# Fitting a minibinder to a bacterial DUF177 domain

The chemical problem at this site was that greasy and polar groups lay side by side. The target, a bacterial DUF177 domain-containing protein, offered strands, loops and a helical stretch where aromatic rings sat among charged side chains and backbone hydrogen-bonding groups. A binder had to cover the rings without stripping water from polar groups and leaving them unpartnered.

Target sequence: MNLPRHPLRVNVGFLLNAPVGYSRDIHFEFPLVQLEGDFLVSEFNGLLRVSRTPQGILSQCDFQGYTEVECVRCLSPFPQFVHTVFSELYAFNRRSLTESNLLFPENGYLELESLVREYLILEIPISPVCRPDCKGLCPVCGENLNLRLCEHSILPSQV

Starting minibinder, 63 residues: PSREEMVLAAAREFIAQHPEFPPHFSRDLRAFIRERRFSKEEIAFANFEIQDLEAAYLNAARQ

All structures and effects on binding described here were computed rather than measured. Each trial made one swap in the parent sequence, meaning the best design up to that point.

## 1. F21P

Versus the parent sequence, F21P was predicted to bind far better, and it was carried forward. This binder loop position only grazed target Arg24, whether as phenylalanine or proline. Elsewhere, binder Gln51, Asp52 and Arg62 lost their packing against target Ile26, Tyr109 and Asn17, respectively, so the contacts did not explain the gain. Proline restricts the backbone and may have favored a useful loop shape.

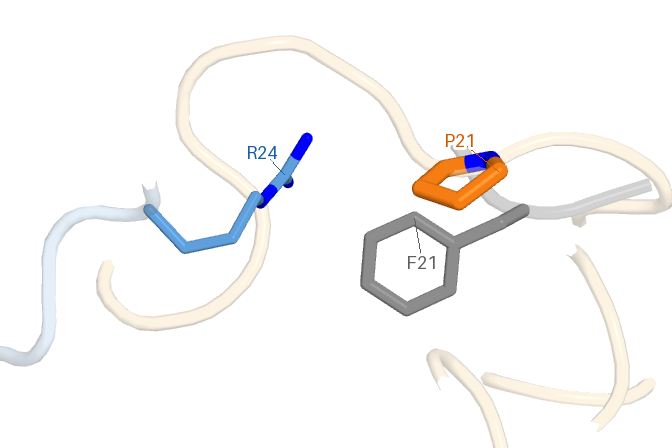
F21P beside target Arg24, with the old side chain in gray, the new one in orange and the target in blue. Here and below, any dashes link polar atoms that lie close in one sampled model; the text counts only contacts that most of the models share.

## 2. F48E

If I had to sum up the prediction for F48E, it'd be far worse. Binder Phe48, in helix 3, had rested against target Arg9 and Tyr109, whereas the glutamate variant could not be placed reliably. A carboxylate might seem a natural partner for arginine, but it probably could not replace the broad, flat surface of the ring. Phe48 stayed.

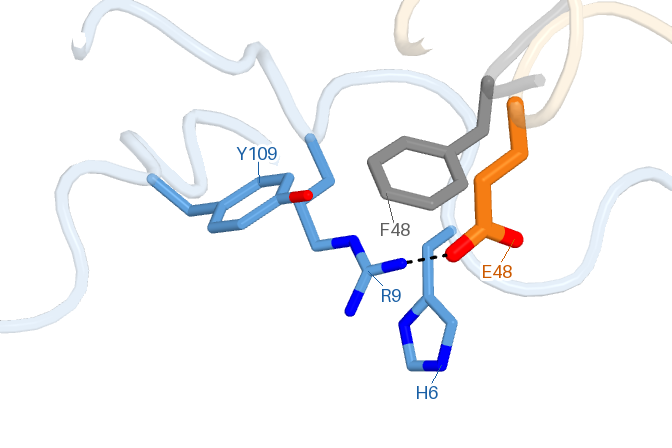
F48E with target His6, Arg9 and Tyr109.

## 3. N47Y

The computed change in binding for N47Y was a large decrease. Binder Asn47, also in helix 3, had sat against target Phe30. Tyrosine could in principle stack with that ring, but no dependable binding arrangement emerged. My inference is that the space was too tight for it. The parent kept its asparagine.

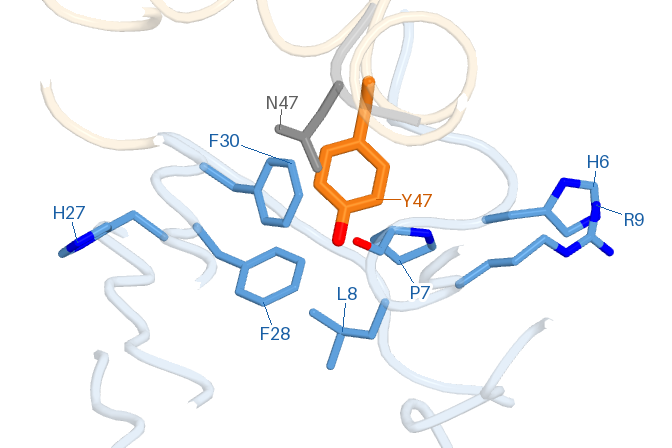
N47Y laid onto the parent's pose, with target residues including His27, Phe28 and Phe30.

## 4. R30T

Against the parent sequence, R30T was expected to bind much worse, and it was dropped. Binder Arg30, in helix 2, had made only glancing contact with target His27, yet the variant's position on the target became uncertain. So faint a contact did not account for the loss. Threonine branches next to the backbone and suits helices poorly, which may have mattered more.

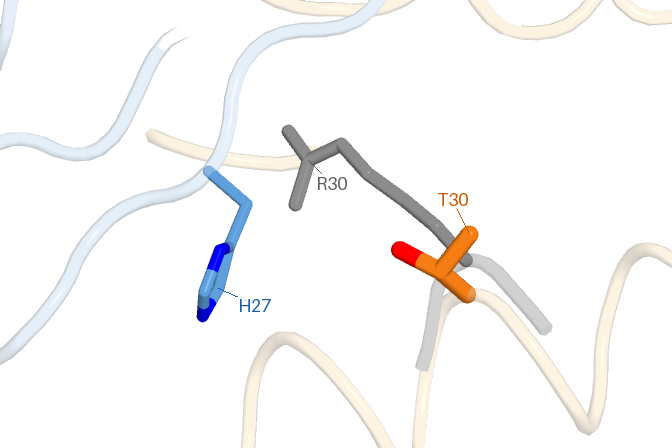
R30T with target His27.

## 5. R27H

In a word, the prediction for R27H was neutral. Binder Arg27, in helix 2, had leaned on target His27, while the replacement histidine held no lasting contact. Binder Ser26 gained a hydrogen bond to target Arg24 and binder Asp52 regained packing with target Tyr109, but binder Lys40 lost packing with target Glu29. These shifts may have cancelled out, and Arg27 stayed.

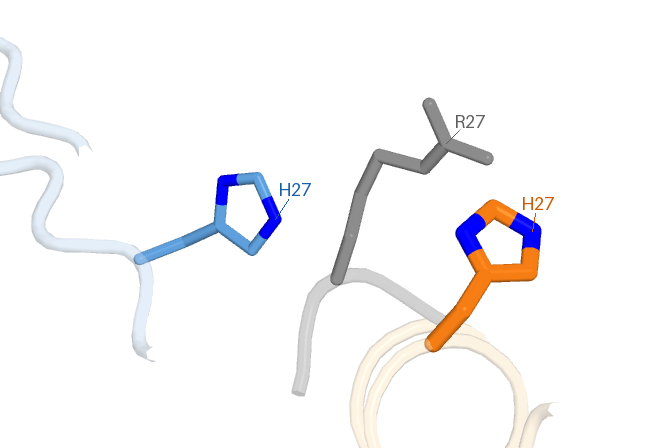
R27H with target His27.

## 6. L58R

For L58R, the modelled change in binding was a steep decrease. Binder Leu58, in helix 3, had nestled against target Phe14 and Arg24, and the variant had no trustworthy placement. Arginine likely took nonpolar cover away from the ring while bringing two positive charges together. Leucine was retained.

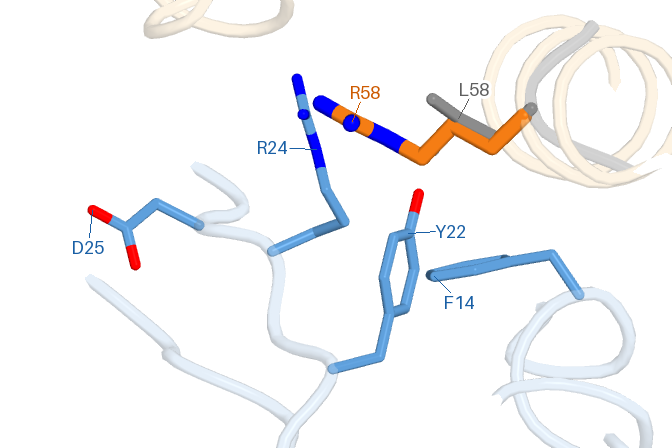
L58R laid onto the parent's pose, with target Phe14, Tyr22, Arg24 and Asp25.

## 7. R62L

Compared with the parent sequence, R62L was predicted to bind better, and it joined F21P. Near the end of helix 3, binder Arg62 had hydrogen-bonded to the backbone of target Asn17 and touched target Ala18, Pro19 and Tyr22. Leucine gave up the bond and Pro19, kept Ala18 and Tyr22, and reached target Phe14. Binder Asp52 also settled against target Tyr109 again. This largely nonpolar patch seemed to prefer a compact hydrocarbon to a flexible, charged chain.

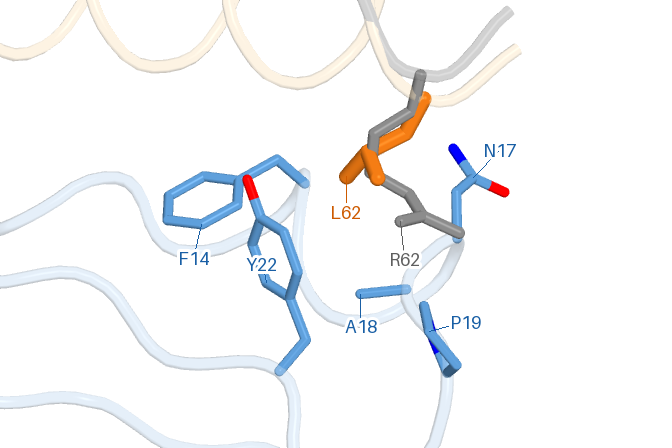
R62L with target Phe14, Asn17, Ala18, Pro19 and Tyr22.

## 8. F25L

My one-word summary of the prediction for F25L would be better, and the parent became F21P/F25L/R62L. At this helix 2 position, both side chains merely brushed target Arg24. Neighboring binder Ser26 gained packing with target Ile26, while binder Phe45 lost touch with target Leu3. The smaller leucine may have let helix 2 sit more comfortably against the target strand, an indirect benefit.

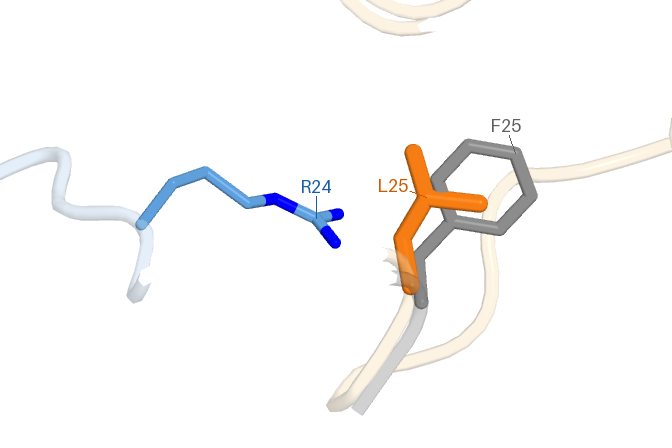
F25L with target Arg24.

## 9. K40V

The predicted change in binding for K40V was essentially none. Binder Lys40, in helix 3, had lain against target Glu29 and Pro31 and formed a salt bridge with the glutamate. Valine touched both residues but could not pair charges. The bridge was apparently worth little, as often happens where water competes for the ions. The parent kept lysine.

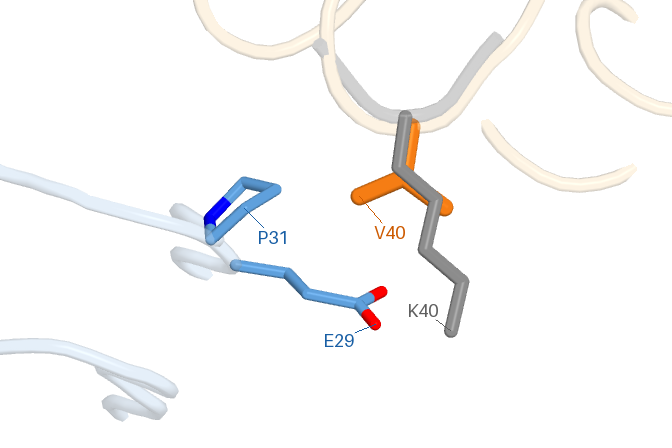
K40V with target Glu29 and Pro31.

## 10. N59D

Versus the parent sequence, N59D was expected to bind about equally well. Like the asparagine before it, binder Asp59 in helix 3 contacted target Phe14 and hydrogen-bonded to target Asn17. The two side chains have similar shapes and both accept hydrogen bonds, which probably made the added charge tolerable. The swap was not kept.

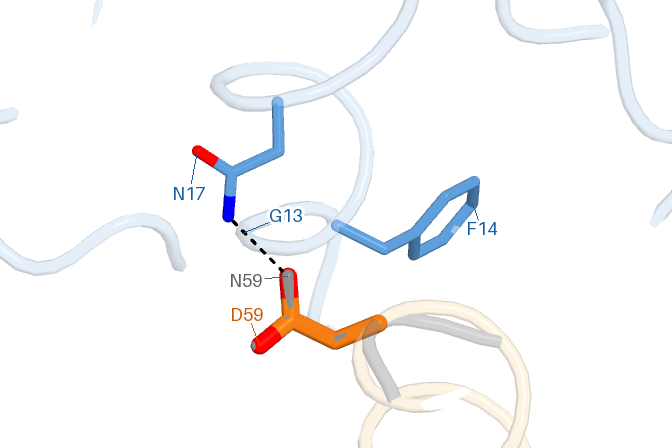
N59D with target Gly13, Phe14 and Asn17.

## 11. Q63L

Put in a word, the computed effect of Q63L was neutral. Gln63, the binder's last residue, had only skimmed target Asn17, and leucine made fuller contact there. A greasy group meeting a polar side chain at a presumably mobile chain end may have offered little. Glutamine stayed.

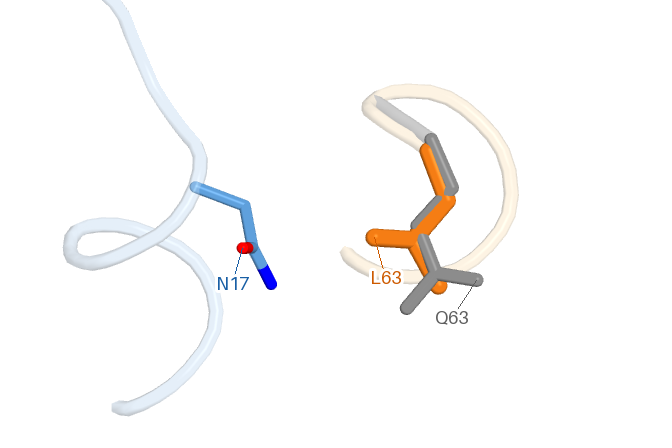
Q63L with target Asn17.

## 12. S26H

For S26H, the change in predicted binding was a decrease. Binder Ser26, in helix 2, had fitted against target Ile26 and hydrogen-bonded to the backbone of target His27. Histidine preserved both interactions and added packing with His27, while binder Phe45 and Gln51 picked up target Leu3 and Ile26, respectively. However, the backbone hydrogen bond from binder Pro22 to target Arg24 disappeared. The larger ring may have displaced the preceding loop at a cost the new contacts could not repay. Serine was retained.

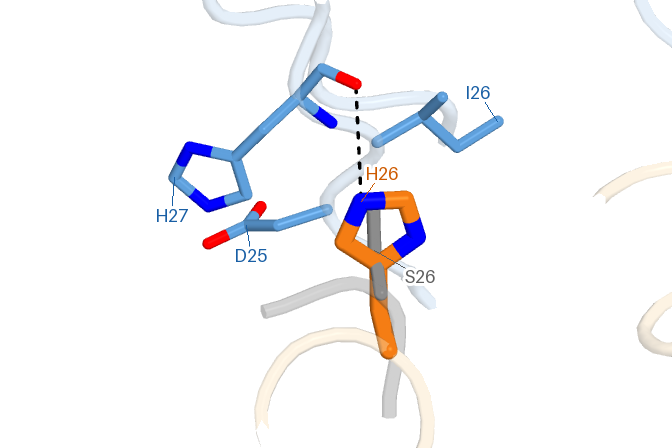
S26H with target Asp25, Ile26 and His27.

## 13. P1Q

Relative to the parent sequence, P1Q was modelled as binding about as well. Neither proline nor glutamine at the binder's first position held any sustained contact with the target, so there was presumably little to gain or lose. The parent was unchanged.

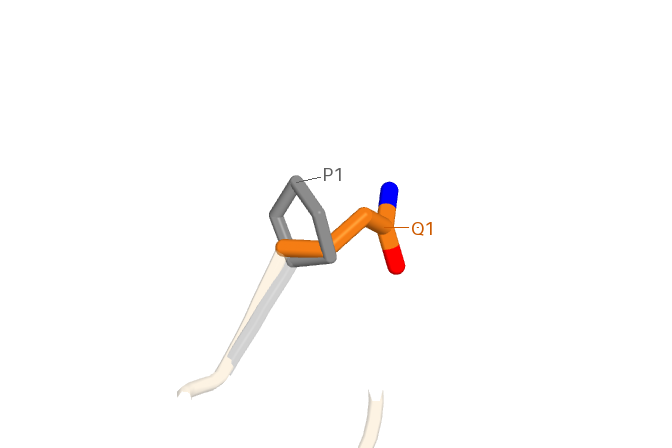
P1Q, with no target residue close enough to be drawn.

## 14. F45L

If I had to give the prediction for F45L one word, it'd be neutral. In this parent, binder Phe45 in helix 3 rested on target Asn2. Leucine kept that contact and added target Leu3 and Pro4. Touching more of the target's N-terminal loop brought no clear benefit, perhaps because either hydrophobic side chain covered it adequately. Phe45 stayed.

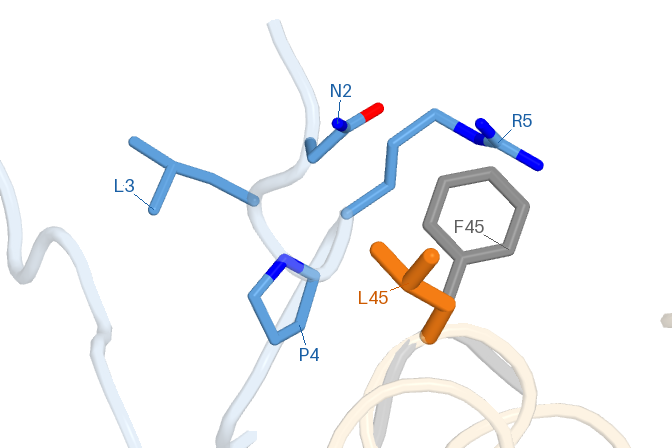
F45L with target Asn2, Leu3, Pro4 and Arg5.

## 15. E41D

The computed binding change for E41D was negligible. Binder Glu41, in helix 3, had reached target Met1 and Pro31, while the shorter aspartate retained the charge but touched only Pro31. That suggested the contact with the very tip of the target chain was dispensable. The swap was not carried forward.

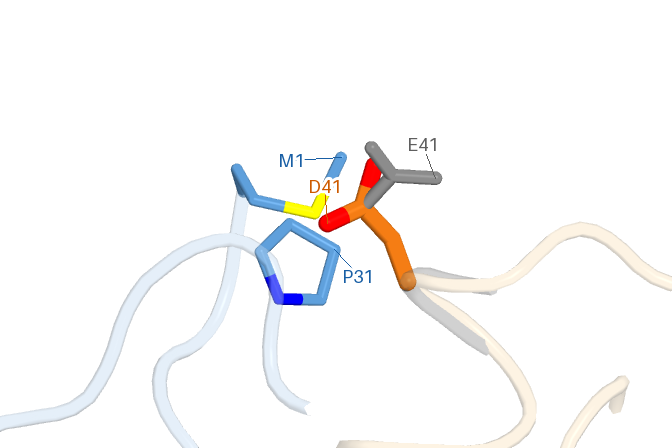
E41D with target Met1 and Pro31.

## 16. Q51L

Versus the parent sequence, Q51L was predicted to bind worse. Binder Gln51, midway along helix 3, had lain against target Val10 and Asn11 and hydrogen-bonded to the Asn11 backbone. Leucine instead contacted target Val10 and Phe28, without that bond. Binder Phe48 gained target His6, but binder Ala55 lost target Phe14. Leaving a backbone group without its partner probably cost more than the nonpolar contact returned, and glutamine stayed.

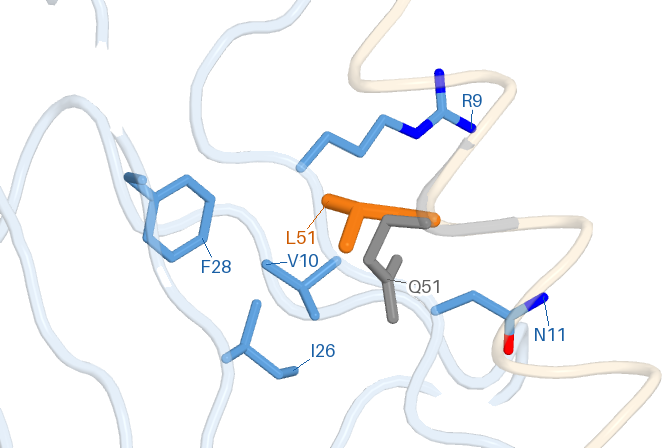
Q51L with target Arg9, Val10, Asn11, Ile26 and Phe28.

## 17. P21W

Summed up briefly, the prediction for P21W was far worse. Binder Pro21 had scarcely met target Arg24, whereas tryptophan reached from the loop to target Tyr22. Meanwhile, binder Ser26 lost both its packing with target Ile26 and its hydrogen bond to the target His27 backbone. Since phenylalanine had also fared far worse than proline here, a bulky aromatic may have altered the loop and the seating of helix 2. Proline was kept.

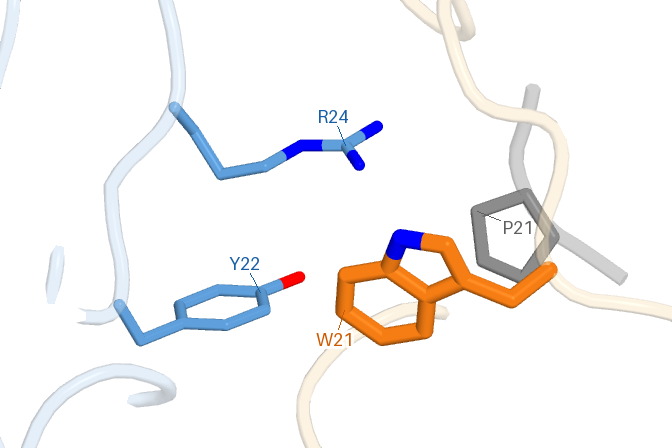
P21W with target Tyr22 and Arg24.

## 18. P23Q

For P23Q, the expected change in binding was close to none. Binder Pro23, in the same loop, had only marginal contact with target Arg24, while Gln23 made a backbone hydrogen bond to it. The bond may have been offset by greater loop flexibility, or may simply have added little. The parent kept proline.

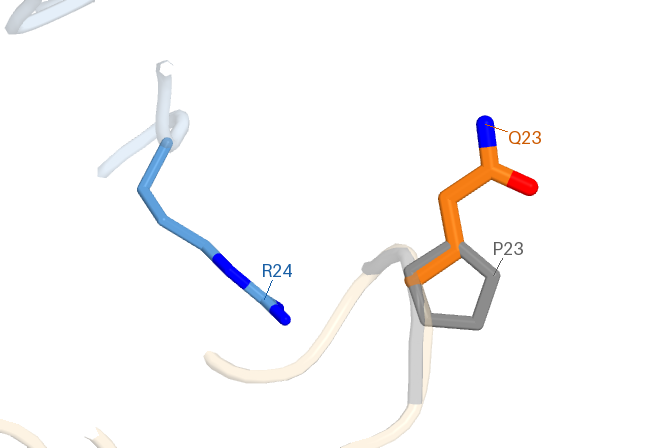
P23Q with target Arg24.

## What this target wanted from a binder

The best variant in the series was F21P/F25L/R62L. It was predicted to bind far better than the starting design, and its interface was modelled with confidence.

Final sequence: PSREEMVLAAAREFIAQHPEPPPHLSRDLRAFIRERRFSKEEIAFANFEIQDLEAAYLNAALQ

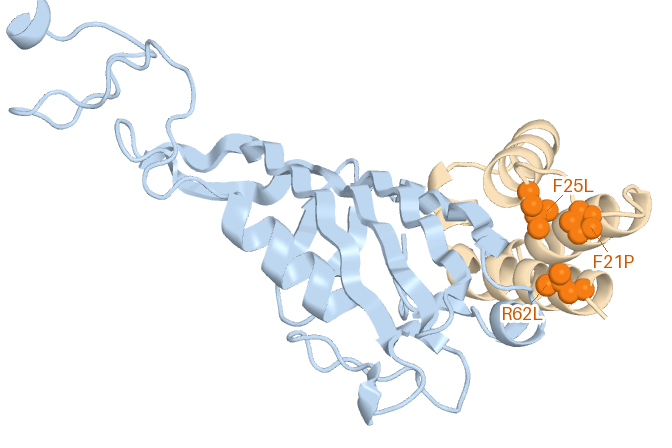
The whole final complex, with the target in pale blue, the binder in pale orange and the side chains that differ from the start as orange spheres.

Binder helix 3 carried most of the interface. The predictions favored an aromatic ring at binder position 48, against target Arg9 and Tyr109, and leucines at 58 and 62, around target Phe14. They also favored a compact asparagine at 47, beside target Phe30, and a glutamine at 51 that could bond to the target Asn11 backbone. Binder position 59 accepted either asparagine or aspartate as a partner for target Asn17. Binder Ala44, Asp52 and Ala55 also lined this face but were never varied.

Outside that helix, the predictions favored binder Pro21, Leu25 and Arg30, despite their slight direct contact, along with a small serine at 26. In that arrangement, binder Pro22 and Ser26 hydrogen-bonded to the target strand at Arg24 and His27. Binder positions 1, 23, 27, 40, 41, 45 and 63 each tolerated the one alternative tried.

The binder changes to avoid, by these predictions, were charge at 48, 58 or 62, bulky rings at 21, 25, 26 or 47, threonine at 30, and a purely greasy side chain at 51. Added hydrocarbon was favored on the target's Phe14, Ala18 and Tyr22 patch, while the target backbone at Asn11 appeared to need a polar partner.